# Nanobody substitutions against a Hyphomicrobiales superoxide dismutase

A glutamine on one of the target's helices marked the binding site, where it was hydrogen-bonded to the backbone of a nanobody's CDR3 loop. The target was a superoxide dismutase from Hyphomicrobiales, possibly a single domain of it. All structures and binding effects described here were computed rather than measured.

Target sequence: MQILAIMTGADGRTEPDFLPYQMEEERTVWRHWKGGLLRQMWFRTDRLGAIFILEAESLEAVERILPEFPMIRDGLLVADLIPLRNFDGLEALFADPWIAR

Starting nanobody: QVQLVESGGGLVQAGGSLRLSCAASGFSVQLSDGWWYRQAPGKEREWVAAISAVDGTTWYADSVKGRFTISRDNAKNTVYLQMNSLKPEDTAVYYCNVEVHGIYFPPVDYWGQGTQVTVSA

This is the structural model for those sequences.
Amino acid sequence: MQILAIMTGADGRTEPDFLPYQMEEERTVWRHWKGGLLRQMWFRTDRLGAIFILEAESLEAVERILPEFPMIRDGLLVADLIPLRNFDGLEALFADPWIAR
Amino acid sequence: QVQLVESGGGLVQAGGSLRLSCAASGFSVQLSDGWWYRQAPGKEREWVAAISAVDGTTWYADSVKGRFTISRDNAKNTVYLQMNSLKPEDTAVYYCNVEVHGIYFPPVDYWGQGTQVTVSA
Repeated sequence: MQILAIMTGADGRTEPDFLPYQMEEERTVWRHWKGGLLRQMWFRTDRLGAIFILEAESLEAVERILPEFPMIRDGLLVADLIPLRNFDGLEALFADPWIAR
Repeated sequence: QVQLVESGGGLVQAGGSLRLSCAASGFSVQLSDGWWYRQAPGKEREWVAAISAVDGTTWYADSVKGRFTISRDNAKNTVYLQMNSLKPEDTAVYYCNVEVHGIYFPPVDYWGQGTQVTVSA
């Protein structure tokens, strides 16, 4: 299943706070990118942080993995997890009224 | 606290050598591209040398090729510029610039305050 992770820098944190953690954090991101958990990543433009699209078995599986990220572990980042499903809201535009009979 | 401190400048005779250091604190130079620039009085700042974070590849301006060498010592968290066969036209304030690449922010440039190099005839 896909899960949206909204990674937000904790209030009052700026990029210098993150820099001492950066080597281990990037190694953790790389490991999970290669392992298939991380599917897409973007910088946020509204504040320090990122958006991840994750591929995992469940929300619980992601919650067990997140503490491996040093910045999550030590409170520099907060993660909000939103499970997703495929968008199918436009299928009615393509329904054949003759079939619905 | 993020800081870049240049040192090693001074007065030297033509044909001599100097080694400039750019010591970083608050981040790792291993994750950063490094550059040296210089600015002579009344002139625009010009690029001198670069070193890549990815593979350590180096590049030089034509005016310094074969005489200057940029390097990085990750254990000392420092970028160096070795300047050999110095000429009076090398006289300038030399600036260290480091571009830090983060995973949660776009690349950020940090600059030192500069160190004076004066080459006398």

Residues were numbered sequentially, without an antibody numbering scheme. Each variant was made from, and compared with, the parent sequence, meaning the best design at that point.

## Variant 1

With valine in place of Ile103 in CDR3, computed binding was essentially unchanged. Isoleucine had lain against the target's Glu25, Glu26 and Val29. The shorter valine lost only Glu25, a contact that seemed dispensable. The parent sequence stayed.

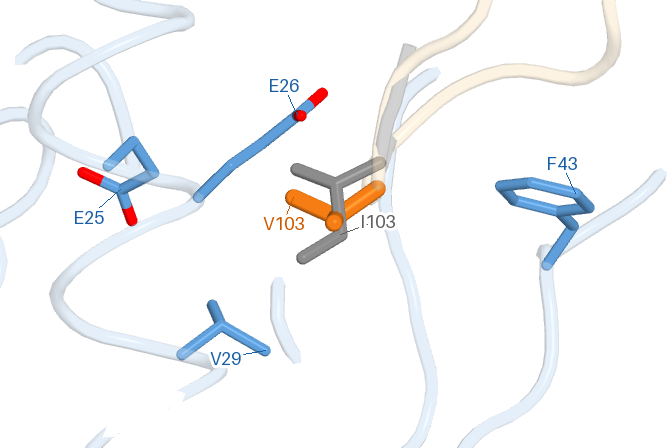
Valine in place of Ile103 near target Glu25, Glu26 and Val29, with the old side chain gray, the new one orange and target residues blue. In every panel, a dashed line is a polar contact in that particular model; only those that persist from model to model count as bonds in the text.

## Variant 2

Asparagine in place of Gly26 in CDR1, with glutamate in place of Val108 in CDR3, was computed to be unfavorable. Glycine had only grazed the target's Leu19 and Pro20, and valine its Glu15. No reliable pose emerged. Repulsion from Glu15 was conceivable, but neither substitution was tested alone.

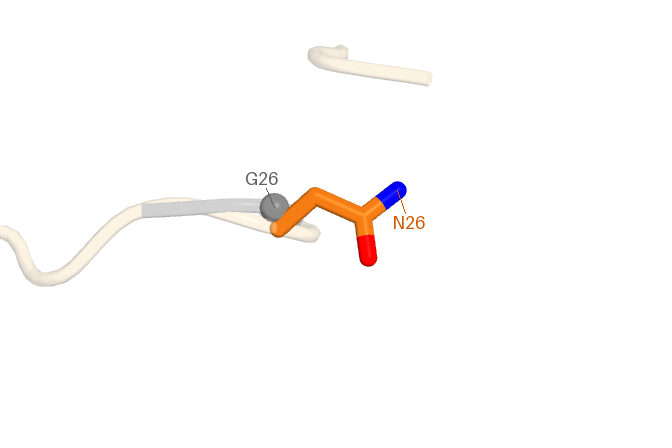
Asparagine in place of Gly26, laid onto the parent pose, with no target residue close enough to draw.

## Variant 3

Proline in place of Gly26 and tyrosine in place of His101 in CDR3 left computed binding about level. Proline rested on the target's Pro20, and tyrosine preserved the backbone hydrogen bond to target Gln22, which needs no particular side chain. Binder Leu31 gained target Glu26, while binder Tyr104 lost target Phe18. The pair was not kept.

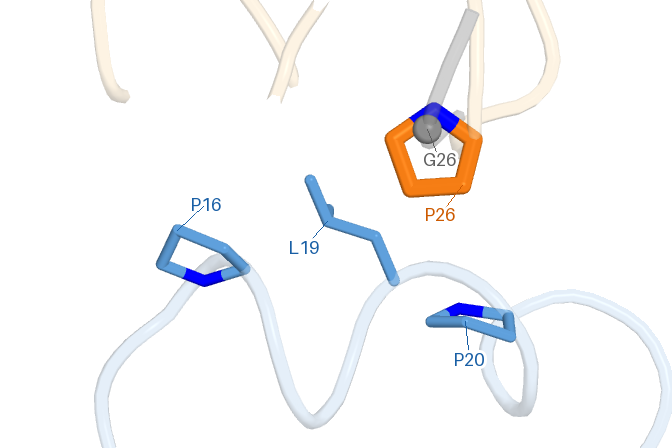
Proline in place of Gly26 near target Pro16, Leu19 and Pro20.

## Variant 4

When arginine was put in place of Phe105 in CDR3, computed binding went down. The ring had packed against the target's helical Glu15 and Leu19. Although arginine can pair with glutamate, the complex could not be modelled with confidence, suggesting that nonpolar packing mattered more here.

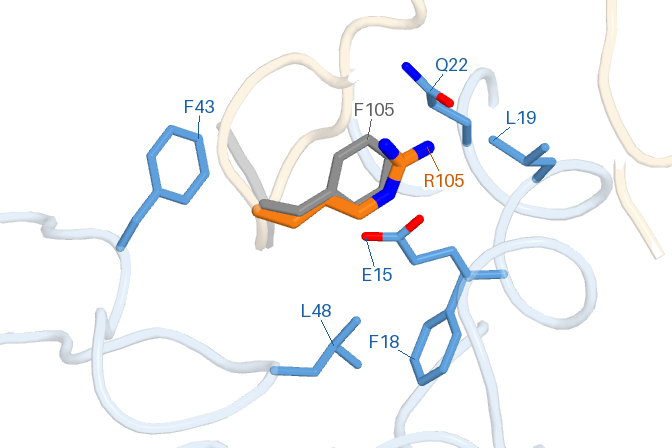
Arginine in place of Phe105 near target Glu15, Phe18 and Leu19.

## Variant 5

Valine in place of Ile103, combined with leucine in place of Phe105, was computed to be unfavorable. The old contacts, including the ring's with target Glu15 and Leu19, gave way to an uncertain pose. Since valine alone had been neutral, leucine was the likelier cause: hydrophobicity without a flat ring was apparently insufficient.

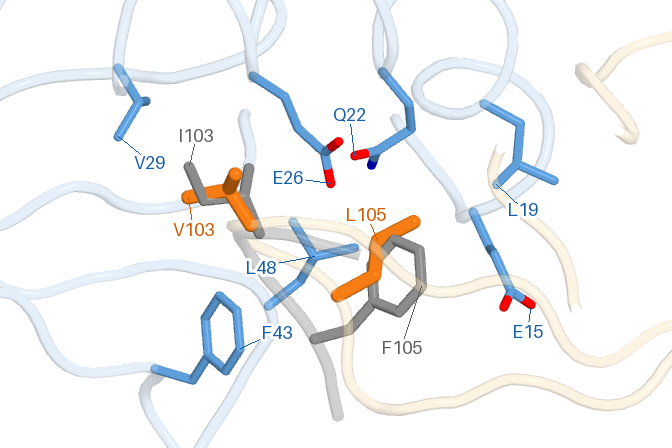
Leucine in place of Phe105 and valine in place of Ile103 near target Glu15, Leu19, Glu26 and Val29.

## Variant 6

With leucine in place of Ile103 and aspartate in place of Pro107, both in CDR3, computed binding went up. Leucine kept the target's Glu25 and Glu26 and traded Val29 for Gln22, adding packing and a backbone hydrogen bond there. Binder Tyr104 lost target Phe18, and position 107 had no consistent contact before or after. The extra bond may have helped, though the substitutions were not separated. Both entered the parent sequence.

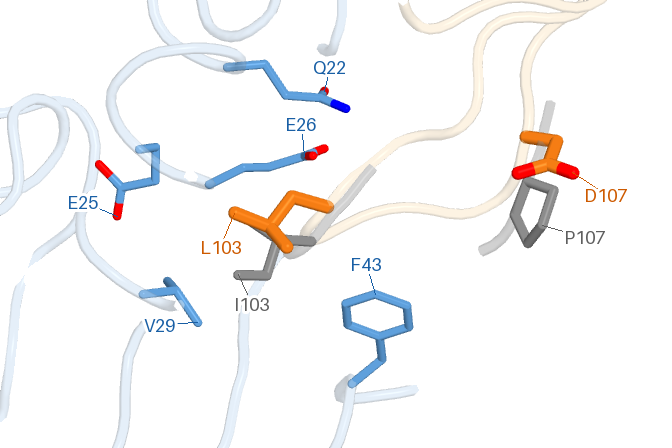
Leucine in place of Ile103 and aspartate in place of Pro107, with target Gln22, Glu25 and Glu26.

## Variant 7

Methionine in place of Phe105 brought computed binding down. In this parent, the ring touched the target's Leu48 as well as Glu15 and Leu19. Methionine yielded no dependable pose, perhaps because a flexible chain could not replace a rigid aromatic face.

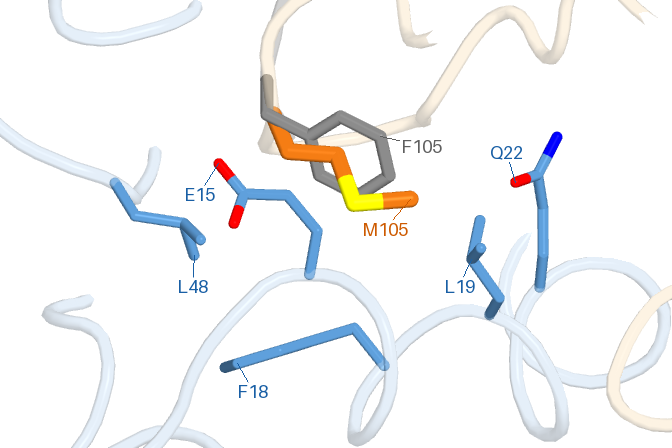
Methionine in place of Phe105 near target Glu15, Leu19 and Leu48.

## Variant 8

Arginine in place of Tyr104 in CDR3 and asparagine in place of Phe105 were computed to be strongly unfavorable. Tyrosine had nestled among the target's Phe43, Gly49, Ala50, Phe52, Met71 and Leu77, hydrogen-bonding to Glu25 and, backbone to backbone, to Gly49. With both rings gone, the pose was unresolved. Polar replacements probably suited this largely nonpolar surface poorly.

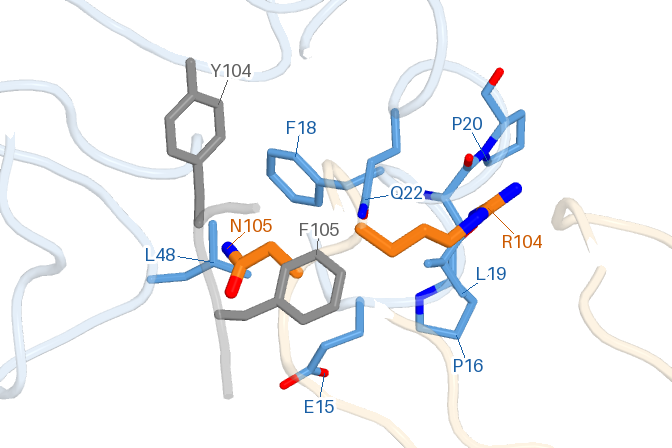
Arginine in place of Tyr104 and asparagine in place of Phe105, laid onto the parent pose near target Phe18, Leu19 and Leu48.

## Variant 9

With arginine in place of Gly102 in CDR3 and isoleucine in place of Leu103, computed binding went down sharply. Glycine had skimmed the target's Gln22 and Phe43, while leucine had bonded to Gln22. No convincing pose remained. Isoleucine had allowed one in earlier designs, so crowding by arginine was a plausible but unproven cause.

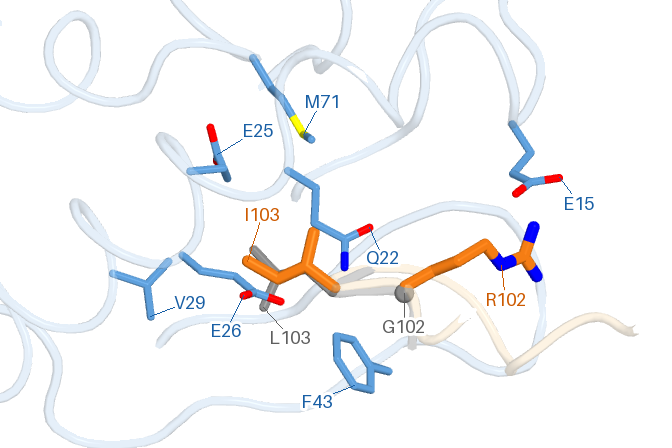
Arginine in place of Gly102 and isoleucine in place of Leu103 near target Gln22, Glu25 and Phe43.

## Variant 10

Proline in place of Gly102 was computed to be favorable. Unlike glycine, it packed against the target's Glu15 and Leu19. Binder Tyr104 regained target Phe18, and binder Phe105 reached target Thr14. Both Leu103 and Tyr104 of the binder let go of target Glu25, including tyrosine's hydrogen bond. The compact ring may have stiffened the loop while adding nonpolar contact. It joined the parent sequence.

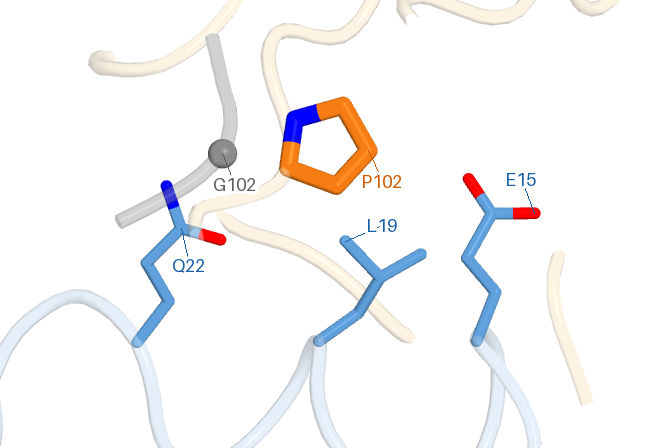
Proline in place of Gly102 near target Glu15, Leu19 and Gln22.

## Variant 11

Threonine in place of Leu31 in CDR1, with isoleucine in place of Tyr104, sent computed binding far down. Leucine had covered the target's Gln22 and Met23, and tyrosine had touched a hydrophobic cluster including Phe18, Phe43 and Leu77. The variant could not be placed reliably. Either smaller side chain might have left a gap.

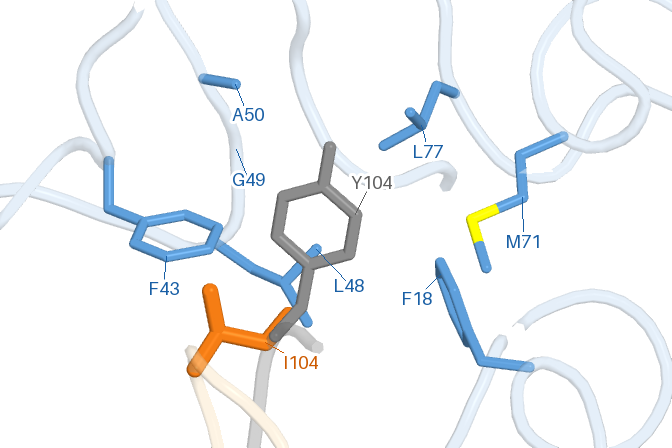
Isoleucine in place of Tyr104, laid onto the parent pose near target Phe18, Phe43, Met71 and Leu77.

## Variant 12

Aspartate in place of Gly26 and valine in place of Leu31 were computed to be highly unfavorable. Aspartate met the target's Pro20, and binder Tyr110 gained target Leu19, but valine held only Met23 and lost Gln22. Shorter reach or a charge against nonpolar surface could have been responsible.

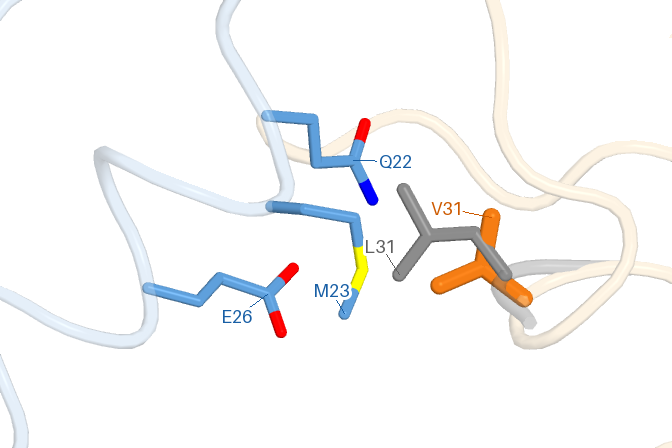
Valine in place of Leu31 near target Gln22, Met23 and Glu26.

## Variant 13

With aspartate in place of Ser28 in CDR1 and glutamate in place of Asp109 in CDR3, computed binding went up. Aspartate packed against the target's Met23, which serine had scarcely reached. Position 109 remained without lasting contact, and binder Pro102 lost target Glu15. These small shifts did not clearly explain the result. Both substitutions were carried into the parent sequence.

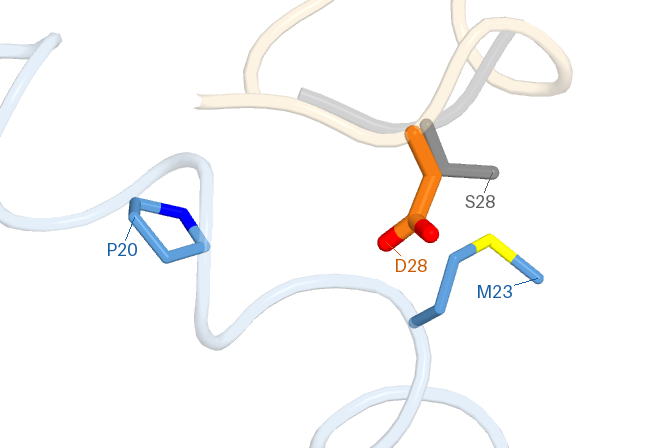
Aspartate in place of Ser28 near target Pro20 and Met23.

## Variant 14

Asparagine in place of Phe27 in CDR1, with valine in place of Phe105, drove computed binding steeply down. The first ring had leaned on the target's Leu19, the second on Thr14, Glu15, Phe18 and Leu48. No trustworthy pose was found. Lost aromatic packing was a likely reason, though each position's share was unknown.

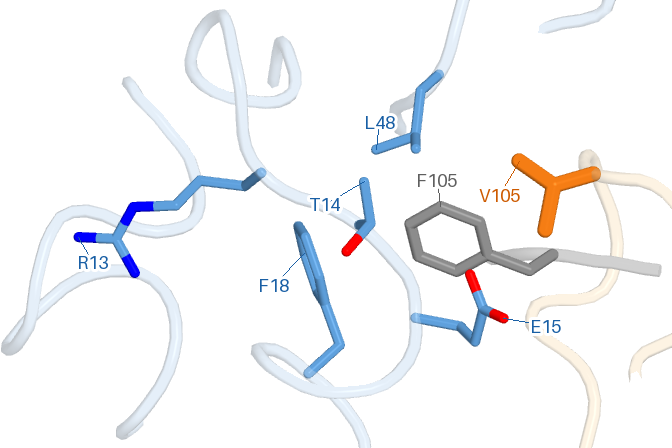
Valine in place of Phe105, laid onto the parent pose near target Thr14, Glu15, Phe18 and Leu48.

## Variant 15

Arginine in place of Tyr104, this time alone, was computed to be strongly unfavorable. Tyrosine had contacted the target's Phe18, Phe43, Leu48, Gly49, Ala50, Met71 and Leu77, whereas arginine left the pose undetermined. This mostly hydrophobic pocket appeared ill suited to a charge.

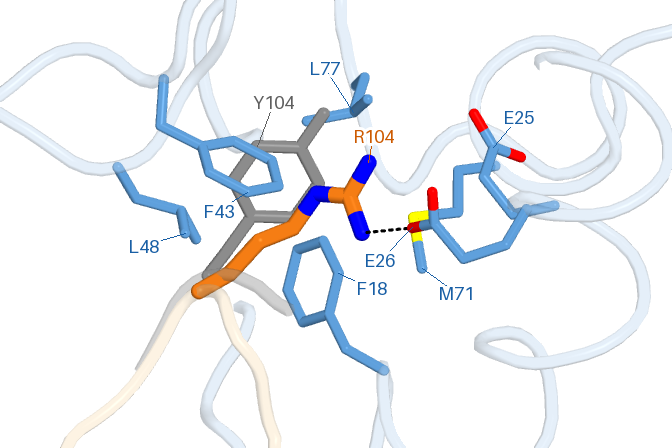
Arginine in place of Tyr104 near target Phe18, Phe43, Met71 and Leu77.

## Variant 16

With methionine in place of Asp28, computed binding went down a long way. Both residues packed against the target's Met23, so contacts did not explain the drop. The position may have preferred a short polar side chain.

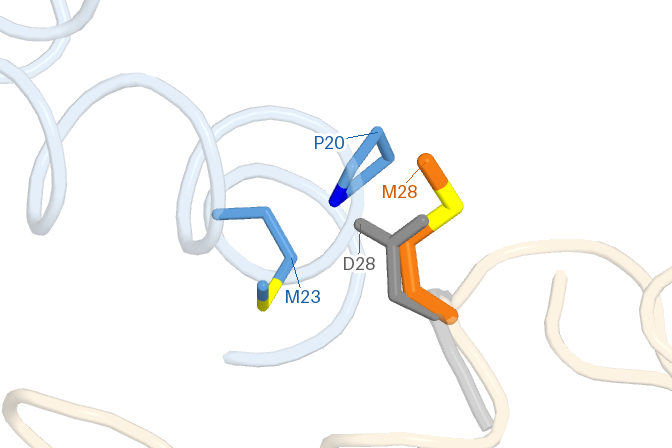
Methionine in place of Asp28 near target Pro20 and Met23.

## The resulting design

Variant 13 was the best overall, differing from the start by Asp28, Pro102, Leu103, Asp107 and Glu109. Its computed binding was far above the starting nanobody's, and its interface was predicted with moderate confidence.

Final nanobody: QVQLVESGGGLVQAGGSLRLSCAASGFDVQLSDGWWYRQAPGKEREWVAAISAVDGTTWYADSVKGRFTISRDNAKNTVYLQMNSLKPEDTAVYYCNVEVHPLYFPDVEYWGQGTQVTVSA

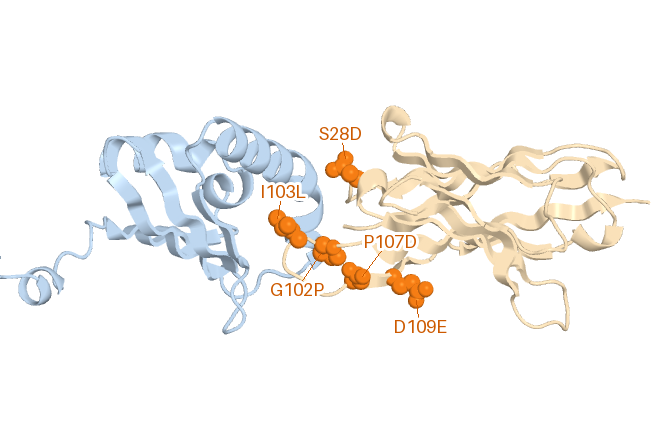
The final complex, with the target pale blue, the binder pale orange and side chains that differ from the start as orange spheres.

## What this target wanted

The predictions favored two adjacent aromatics in CDR3: Tyr104 in the pocket around target Phe18, Phe43, Met71 and Leu77, and Phe105 against target Thr14, Glu15, Phe18 and Leu48. They also favored a compact proline at 102 on target Leu19. Binder His101 and Leu103 held target Gln22 through backbone hydrogen bonds.

In CDR1, the preferred design retained hydrophobic Phe27 on target Leu19 and Leu31 across target Gln22 and Met23, with a short aspartate at 28. Evidence for 27, 31, 103, 107 and 109 came wholly or mostly from paired substitutions.

The predictions argued against nonaromatic residues at 104 or 105, methionine at 28 and, less certainly, arginine at 102 or shorter side chains at 31.